Engineer: The target is a RidA family protein: MRFARLWILGSFVAGTLALAQNGAAARPDVQFKNSSDISSPAGYSHAVVVNSGKIVFLSGQVGLDKHGEMVGKDDFHAQVAQVFANLRSALSAAGATPSDLVKLNYYIVGLNHDKLVAIRDVRDQMINKEHPPASTLAGVQTLFREDALIEVEAVAVIP

The starting antibody Fv is: VH: EVQLVQSGAEVKKPGSSVKVSCKASGGTFSYGQYSWVRQAPGQGLEWMGGIFPIFETINYAQKFQGRVTITADESTSTAYMELSSLRSEDTAVYYCAREDGFSSSGPSWGQGTLVTVSS VL: NFMLTQPHSVSESPGKTVTISCTRSSGRIDDEYVYWYQQRPGSAPTTVIYRFNKRPSGVPDRFSGSIDSSSNSASLTISGLKTEDEADYYCQSYDSSTGEYVFGGGTKLTVL

Folding the sequences together gives this model.
């Protein structure tokens, strides 16, 4: 029963003290900022200010599985799920978690409202709702592979 | 098709805890988003929380925060929901449900587990 | 949080068409997937519509889901009504501000 929409990272409850007490490195000085002079953001921050920490640049991910096969031919939601799973794996390789994300850039072939719903549905399983990254989302004519419908690149900051 | 089989009915005293299991067969366990939903006698459906193992995400409804613990064991393909400090108003049928997060064909539901809380 | 409001009950004759509404009190109905569940007495729910308008395998095509942005509502439409369709029906959507899933109150469908 995957119901569309956001997992708020309700894991708030589960992990707060345990993360701090398990020797989690000191959090970098990162501030998530919104302006009251523009429309309220939904699922992103207007700005993210990084005062300290290591910057991690994550290459754009497309919906390829570990064998190099495109997931979800003609199934946009499946490609989005695979892209975000790939981003989680790339974060892990850098010693980062999704909570360390500060920027997401989305490139979507044939962008429409249904695709936005699919993206939000999967994104909110992973991002920190309390401190969402800054984001850009745009439609493109094509991606590097003809069968790729979405690509997402990201930036994270770790201690 | 993924099948969900839940543990059997339980009778509990107020103040105790209950742990309901939901074994999934078919599909890839960690690709499922698992939800726990309850239904008191004569009442509607109420979402309690869920777990999405591949993203390592757990969410709880605010109403149950602090009393509910949801876990998953990939080695046995089983999701669990534990409700503590039971009261008579927790008497209900408890359902698990699963939707594949990668290639959904719609949610599947377990058969339900009746939990009766009586003194 | 928002509410999903459904009529308490609806009834219609075999062979006819019934529509069950599900109105969202705040936030946009079309921004979050809507699901529909059927529950016969004494049984677990089953999914009849997922992700706005998709049918699981085995659900007859006389079941359809739709969205009306102007009334901020979702609808379950059952055409060619059969006595076996008599059940409770629940809509469900998601609250992005709290991360919680929300069920409608349920609609009892009677087939006369």
């Amino acid at each position: 029963m995957r119901f569309a929409r956001l997992w708020i990272l309700g894991s708030f409850v589960a992990g707060t003290l345990a993360l701090a007490q398990n020797g989690a490195a000191a959090r970098p000085d990162v501030q998530f900022k919104n302006s009251s002079d523009i429309s309220s953001p939904a699922g992103y921050s207007h700005a993210v200010v990084v005062n300290s920490g290591k910057i991690v640049f994550l290459s754009g991910q497309v919906g390829l599985d570990k064998h190099g096969e495109m997931v979800g031919k003609d199934d946009f939601h499946a490609q989005v799920a695979q892209v975000f799973a790939n981003l989680r794996s790339a974060l892990s390789a850098a010693g980062a978690t999704p909570s360390d994300l500060v920027k997401l850039n989305y490139y979507i072939v044939g962008l429409n409202h249904d695709k936005l719903v699919a993206i939000r549905d999967v994104r909110d399983q992973m991002i920190n709702k309390e401190h969402p990254p800054a984001s850009t989302l745009a439609g493109v004519q094509t991606l590097f592979r003809e069968d790729a419908l979405i690509e997402v690149e990201a930036v994270a900051v770790i201690p | 098709e993924v099948q969900l089989v839940q543990s059997g009915a339980e009778v509990k005293k107020p103040g105790s805890s209950v742990k309901v299991s939901c074994k999934a067969s078919g599909g890839t366990f960690s690709y499922g988003q698992y939800s726990w939903v309850r239904q008191a006698p004569g009442q509607g459906l109420e979402w309690m929380g869920g777990i999405f193992p591949i993203f390592e995400t757990i969410n709880y409804a605010q109403k149950f925060q602090g009393r509910v613990t949801i876990t998953a064991d990939e080695s046995t393909s089983t999701a669990y929901m534990e409700l503590s400090s039971l009261r008579s108003e927790d008497t209900a049928v408890y359902y698990c449900a699963r939707e594949d997060g990668f290639s959904s064909s719609g949610p599947s539901w377990g058969q339900g587990t009746l939990v009766t809380v009586s003194s | 949080n928002f509410m999903l409001t459904q009529p308490h009950s609806v009834s219609e004759s075999p062979g006819k068409t019934v529509t069950i509404s599900c109105t969202r009190s705040s936030g946009r109905i079309d921004d979050e997937y809507v699901y529909w569940y059927q529950q016969r007495p004494g049984s677990a729910p089953t999914t009849v519509i997922y992700r706005f308008n998709k049918r699981p395998s085995g659900v007859p095509d006389r079941f359809s889901g739709s969205i009306d942005s102007s009334s901020n509502s979702a609808s379950l439409t059952i055409s060619g009504l059969k006595t076996e369709d008599e059940a409770d029906y629940y809509c469900q959507s998601y609250d992005s501000s709290t991360g919680e899933y929300v069920f409608g109150g349920g609609t009892k469908l009677t087939v006369l």

How does it sit?

Analyst: Against a mostly helical surface. Heavy CDR-H2 meets F84, A85, R88, Q125 and M126, heavy CDR-H3 lies near A81, and the light chain covers H77, V117 and D121. Binder residues are marked heavy or light, the rest are the target's, and numbering is sequential along each chain. All structures and outcomes here are computed predictions, unverified by experiment.

Engineer: That design is our first template. Light D95 has no steady target contact. Is light D95N likely to gain or lose affinity?

Analyst: Likely neither, so the template stays. The pose shifts, but the asparagine makes no lasting contact either, which may be why the charge matters little.

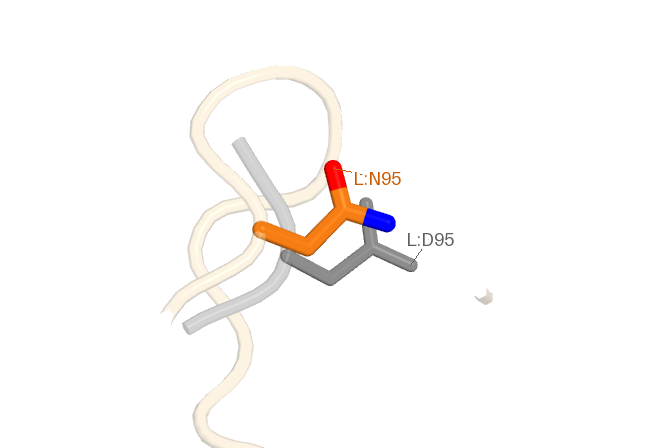
Light D95N, with the old side chain gray and the new one orange; target residues, blue in other close-ups, are too distant to draw. Dashes in these pictures mark polar contacts in a single prediction; the discussion ignores those that don't recur across predictions.

Engineer: Heavy Q33 grazes Q125. Does heavy Q33I improve, impair or maintain binding?

Analyst: It likely maintains it, and the swap is not kept. Isoleucine finds no steady partner, and contacts gained elsewhere in the shifted pose bring no clear benefit.

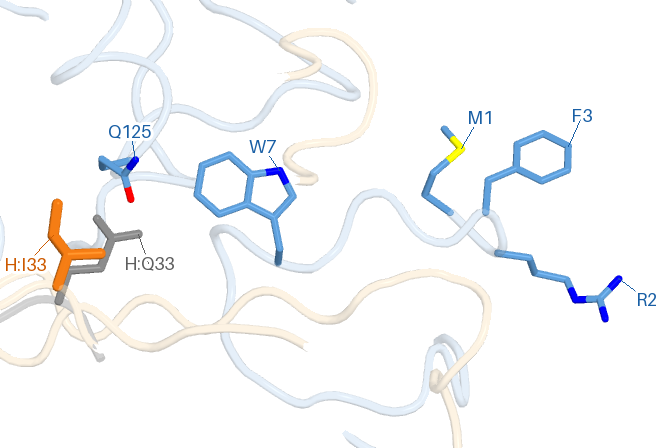
Heavy Q33I, with target M1, R2, F3, W7 and Q125.

Engineer: Heavy F102 rests on A81, Q82 and A85, and light F52 on V117. Could heavy F102Y with light F52M weaken the interaction?

Analyst: Unlikely; it is predicted to strengthen, and this becomes the template. The tyrosine loses A85 and the methionine only brushes V117, but the pose shifts: heavy I54 reaches A85, while heavy F55 gains V122 and a backbone hydrogen bond to R88. That reseating may explain the gain, though neither swap can take sole credit.

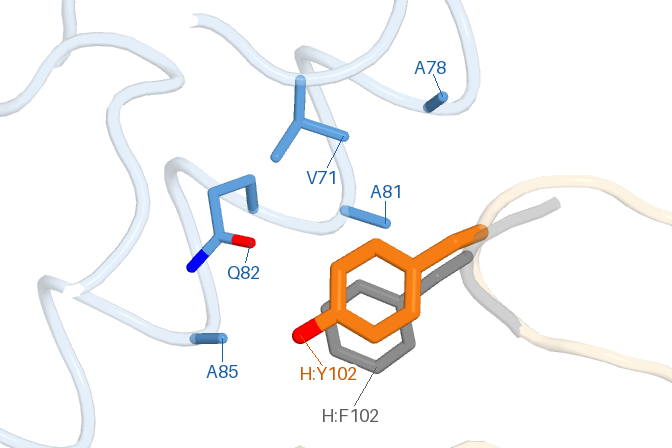
Heavy F102Y, with target A81, Q82 and A85.

Engineer: Heavy F52 lies against Q125, while heavy T57 bonds to the Q125 backbone and touches M126. Do heavy F52H and heavy T57S make a weaker binder?

Analyst: Yes, weaker in the prediction. Histidine adds a hydrogen bond to Q125 and serine keeps the backbone bond, but serine misses M126, and heavy I54 and heavy F55 leave A85. The new bond probably cannot repay the lost packing.

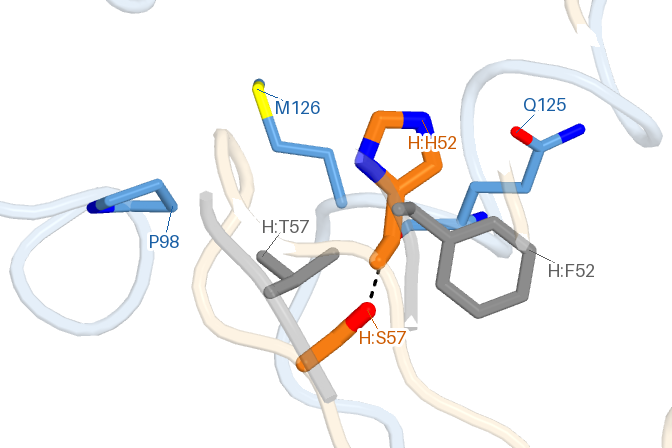
Heavy F52H and heavy T57S, with target P98, Q125 and M126.

Engineer: Heavy F55 contacts F84, A85, V122, Q125 and M126, and its backbone bonds to R88. Light Y33 covers H77, V117, A118 and D121. What would you expect from heavy F55L with light Y33F?

Analyst: Expect much weaker binding. Leucine keeps only F84 and A85, and heavy F52 loses Q125, while light F33 retains the tyrosine's packing. This variant alone cannot apportion the loss.

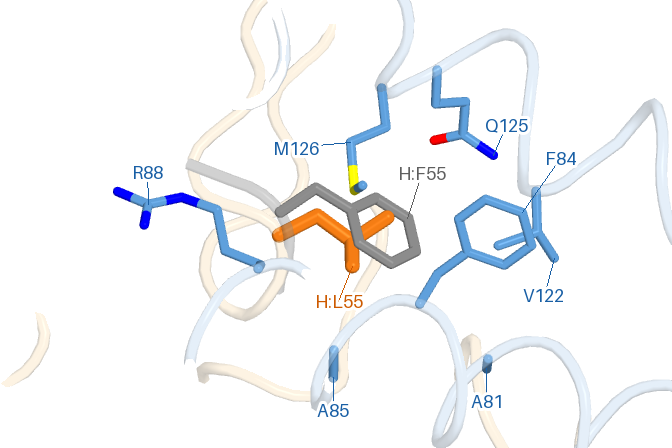
Heavy F55L, with target F84, A85, V122, Q125 and M126.

Engineer: Judge heavy F55L alone, replacing that same ring on the same template: does binding drop?

Analyst: No, predicted binding holds steady, and the template stays. Leucine again keeps just F84 and A85, so the previous loss points to light Y33F, alone or in combination. The tyrosine's hydroxyl may matter, although the contacts do not show why.

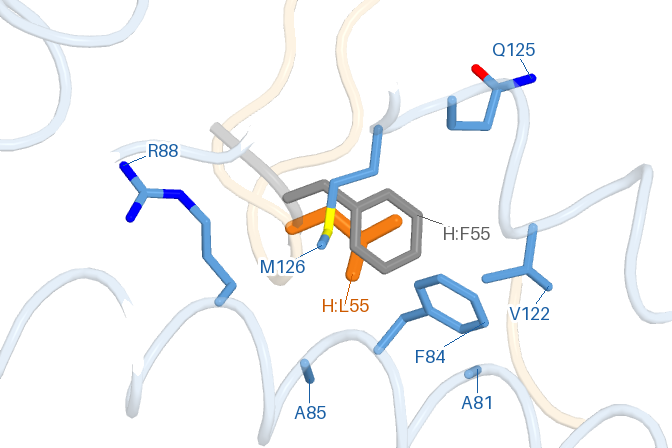
Heavy F55L, with target F84, A85, R88 and M126.

Engineer: Light E32 skims V117 and R120, beside light Y33 on its H77 and D121 patch. Is light E32D with light Y33R likely to gain or lose affinity?

Analyst: Likely to lose a great deal. No reliable pose emerges, so there are no contacts to interpret. A flexible, charged arginine may replace the ring poorly, but neither swap is isolated.

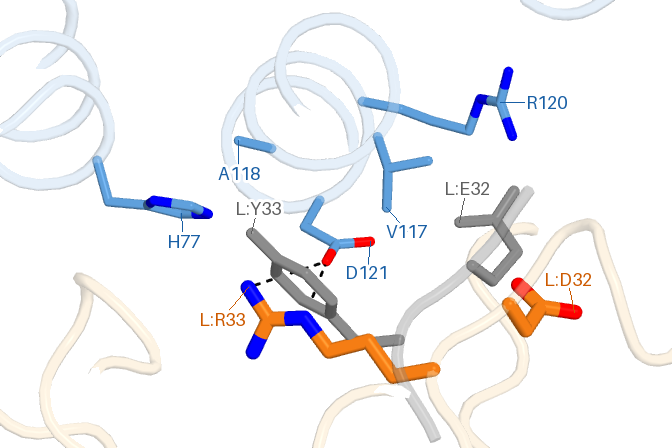
Light E32D and light Y33R, with target H77, V117, R120 and D121.

Engineer: Heavy G101 hardly reaches H77 and A81, while light Y94 leans on D124 and hydrogen-bonds to it. Estimate the effect of heavy G101Y with light Y94S.

Analyst: It likely improves binding, and becomes the template. Light S94 gives up D124, but heavy Y101 lies against A81 and Q125 and hydrogen-bonds to Q125. Filling the space beside the glycine plausibly outweighs the loss, though the swaps come together.

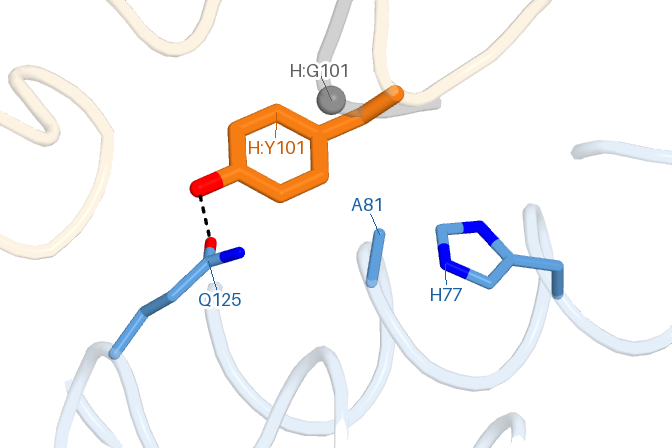
Heavy G101Y, with target H77, A81 and Q125.

Engineer: Heavy Y102 now touches V71, A78, A81 and Q82, with a hydrogen bond to Q82. Could heavy Y102F weaken the interaction?

Analyst: Unlikely; stronger binding is expected, and this is the new template. Phenylalanine sits on A81, Q82 and A85, while heavy Y101 gains hydrogen bonds to H77 and D121. Dropping the hydroxyl seems to let both rings settle better.

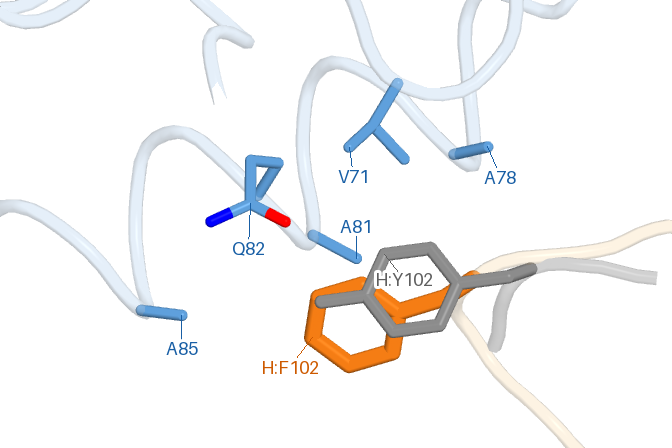
Heavy Y102F, with target V71, A78, A81, Q82 and A85.

Engineer: Heavy Y101 nestles among H77, D121, V122 and Q125, hydrogen-bonding to all but V122. Does heavy Y101S make a weaker binder?

Analyst: Yes, it is predicted to. Only the bond from its backbone to H77 survives. Serine has a hydroxyl too, but presumably lacks the reach and packing surface.

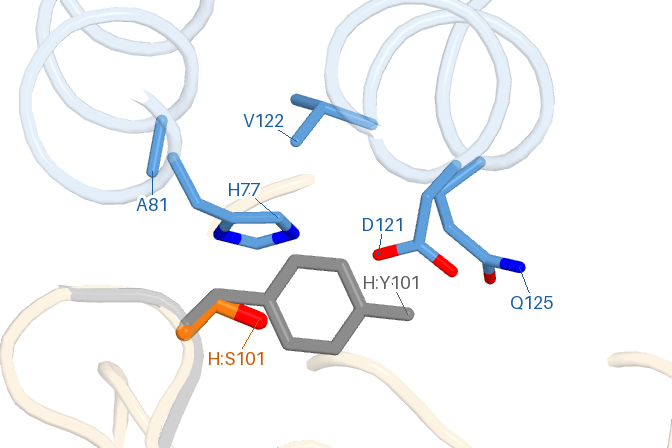
Heavy Y101S, with target H77, D121, V122 and Q125.

Engineer: What would you expect from heavy Y101L at that same site, plus heavy T57N, where threonine bonds to the Q125 backbone?

Analyst: Expect weaker binding. Asparagine preserves that bond. Leucine touches A81 and keeps the backbone bond to H77, but cannot hydrogen-bond to D121 or Q125, suggesting that nonpolar bulk is not enough.

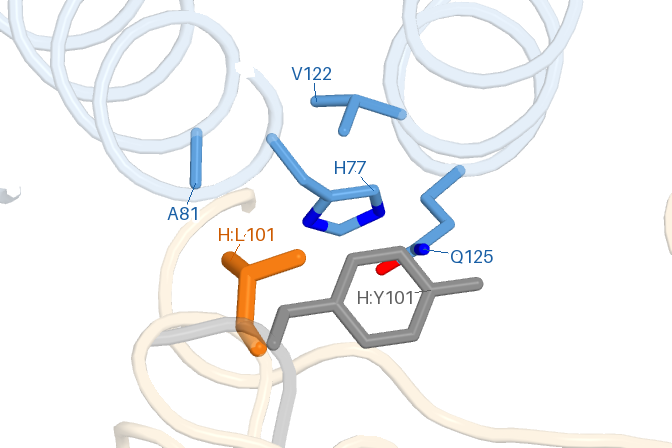
Heavy Y101L, with the old binder laid onto the new pose beside target H77, A81, V122 and Q125.

Engineer: Judge heavy Y101G, removing that ring, with light D31E, whose original backbone bonds to R120: does binding drop?

Analyst: Yes, predicted binding drops sharply. Both positions keep their backbone bonds, but the tyrosine's side-chain contacts vanish, the pose shifts, and bonds from heavy S104 to D75 and light S96 to D124 go. The missing ring is the likelier cause, though light D31E may contribute.

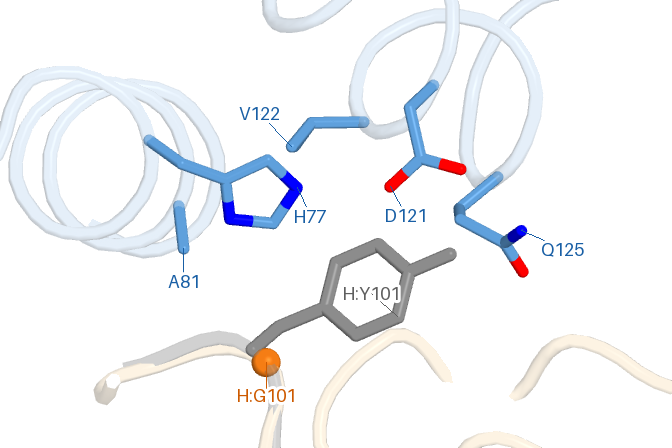
Heavy Y101G, with target H77, D121, V122 and Q125.

Engineer: Heavy Q33 brushes Q125, and heavy F102 covers A81, Q82 and A85. Estimate the effect of heavy Q33Y with heavy F102Y.

Analyst: It likely impairs binding. Heavy Y102 trades A85 for V71 and a bond to Q82. Heavy Y33 presses on Q125, which loses its bonds to both heavy Y101 and light Y101. Crowding there is possible, and this template already appears to prefer heavy F102.

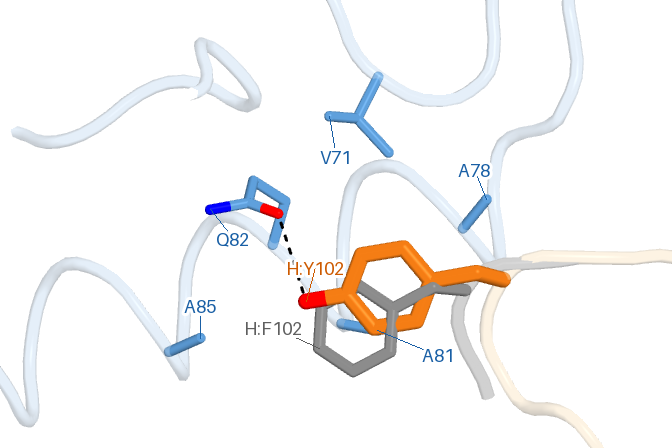
Heavy F102Y, with target V71, A81, Q82 and A85.

Engineer: Heavy F55 spans F84, A85, V122, Q125 and M126, while light M52 grazes V117. Is heavy F55L with light M52F likely to gain or lose affinity?

Analyst: Likely neither, so the template stays. Leucine loses V122 but adds a backbone bond to R88, and light F52 rests on V117. Gains and losses elsewhere seem to cancel.

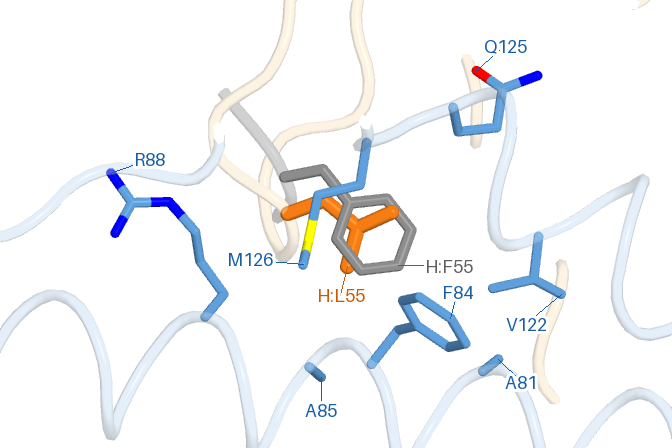
Heavy F55L, with target F84, A85, R88, V122, Q125 and M126.

Engineer: Which variant ranks highest overall?

Analyst: The template established by heavy Y102F, predicted to bind far better than the start. It differs from the start by heavy G101Y, light F52M and light Y94S.

Its sequence is: VH: EVQLVQSGAEVKKPGSSVKVSCKASGGTFSYGQYSWVRQAPGQGLEWMGGIFPIFETINYAQKFQGRVTITADESTSTAYMELSSLRSEDTAVYYCAREDYFSSSGPSWGQGTLVTVSS VL: NFMLTQPHSVSESPGKTVTISCTRSSGRIDDEYVYWYQQRPGSAPTTVIYRMNKRPSGVPDRFSGSIDSSSNSASLTISGLKTEDEADYYCQSSDSSTGEYVFGGGTKLTVL

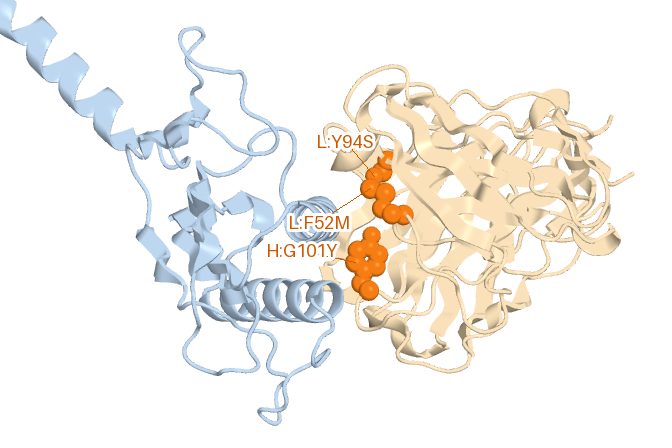
The final complex, with the target pale blue, the binder pale orange and side chains that differ from the start as orange spheres.

Engineer: What does this target want from a binder?

Analyst: The predictions favor tyrosine at heavy 101, combining ring packing with hydrogen bonds to D121 and Q125, and phenylalanine beside it at heavy 102, over A81, Q82 and A85. They favor keeping light Y33 against H77, V117, A118 and D121. The patch around F84 suits a hydrophobic side chain at heavy 55, either phenylalanine or leucine.

They argue against small or purely aliphatic residues at heavy 101. On the evidence of paired swaps, they also discourage replacing light Y33, or trading the packing of heavy F52 and heavy T57 for smaller, more polar side chains.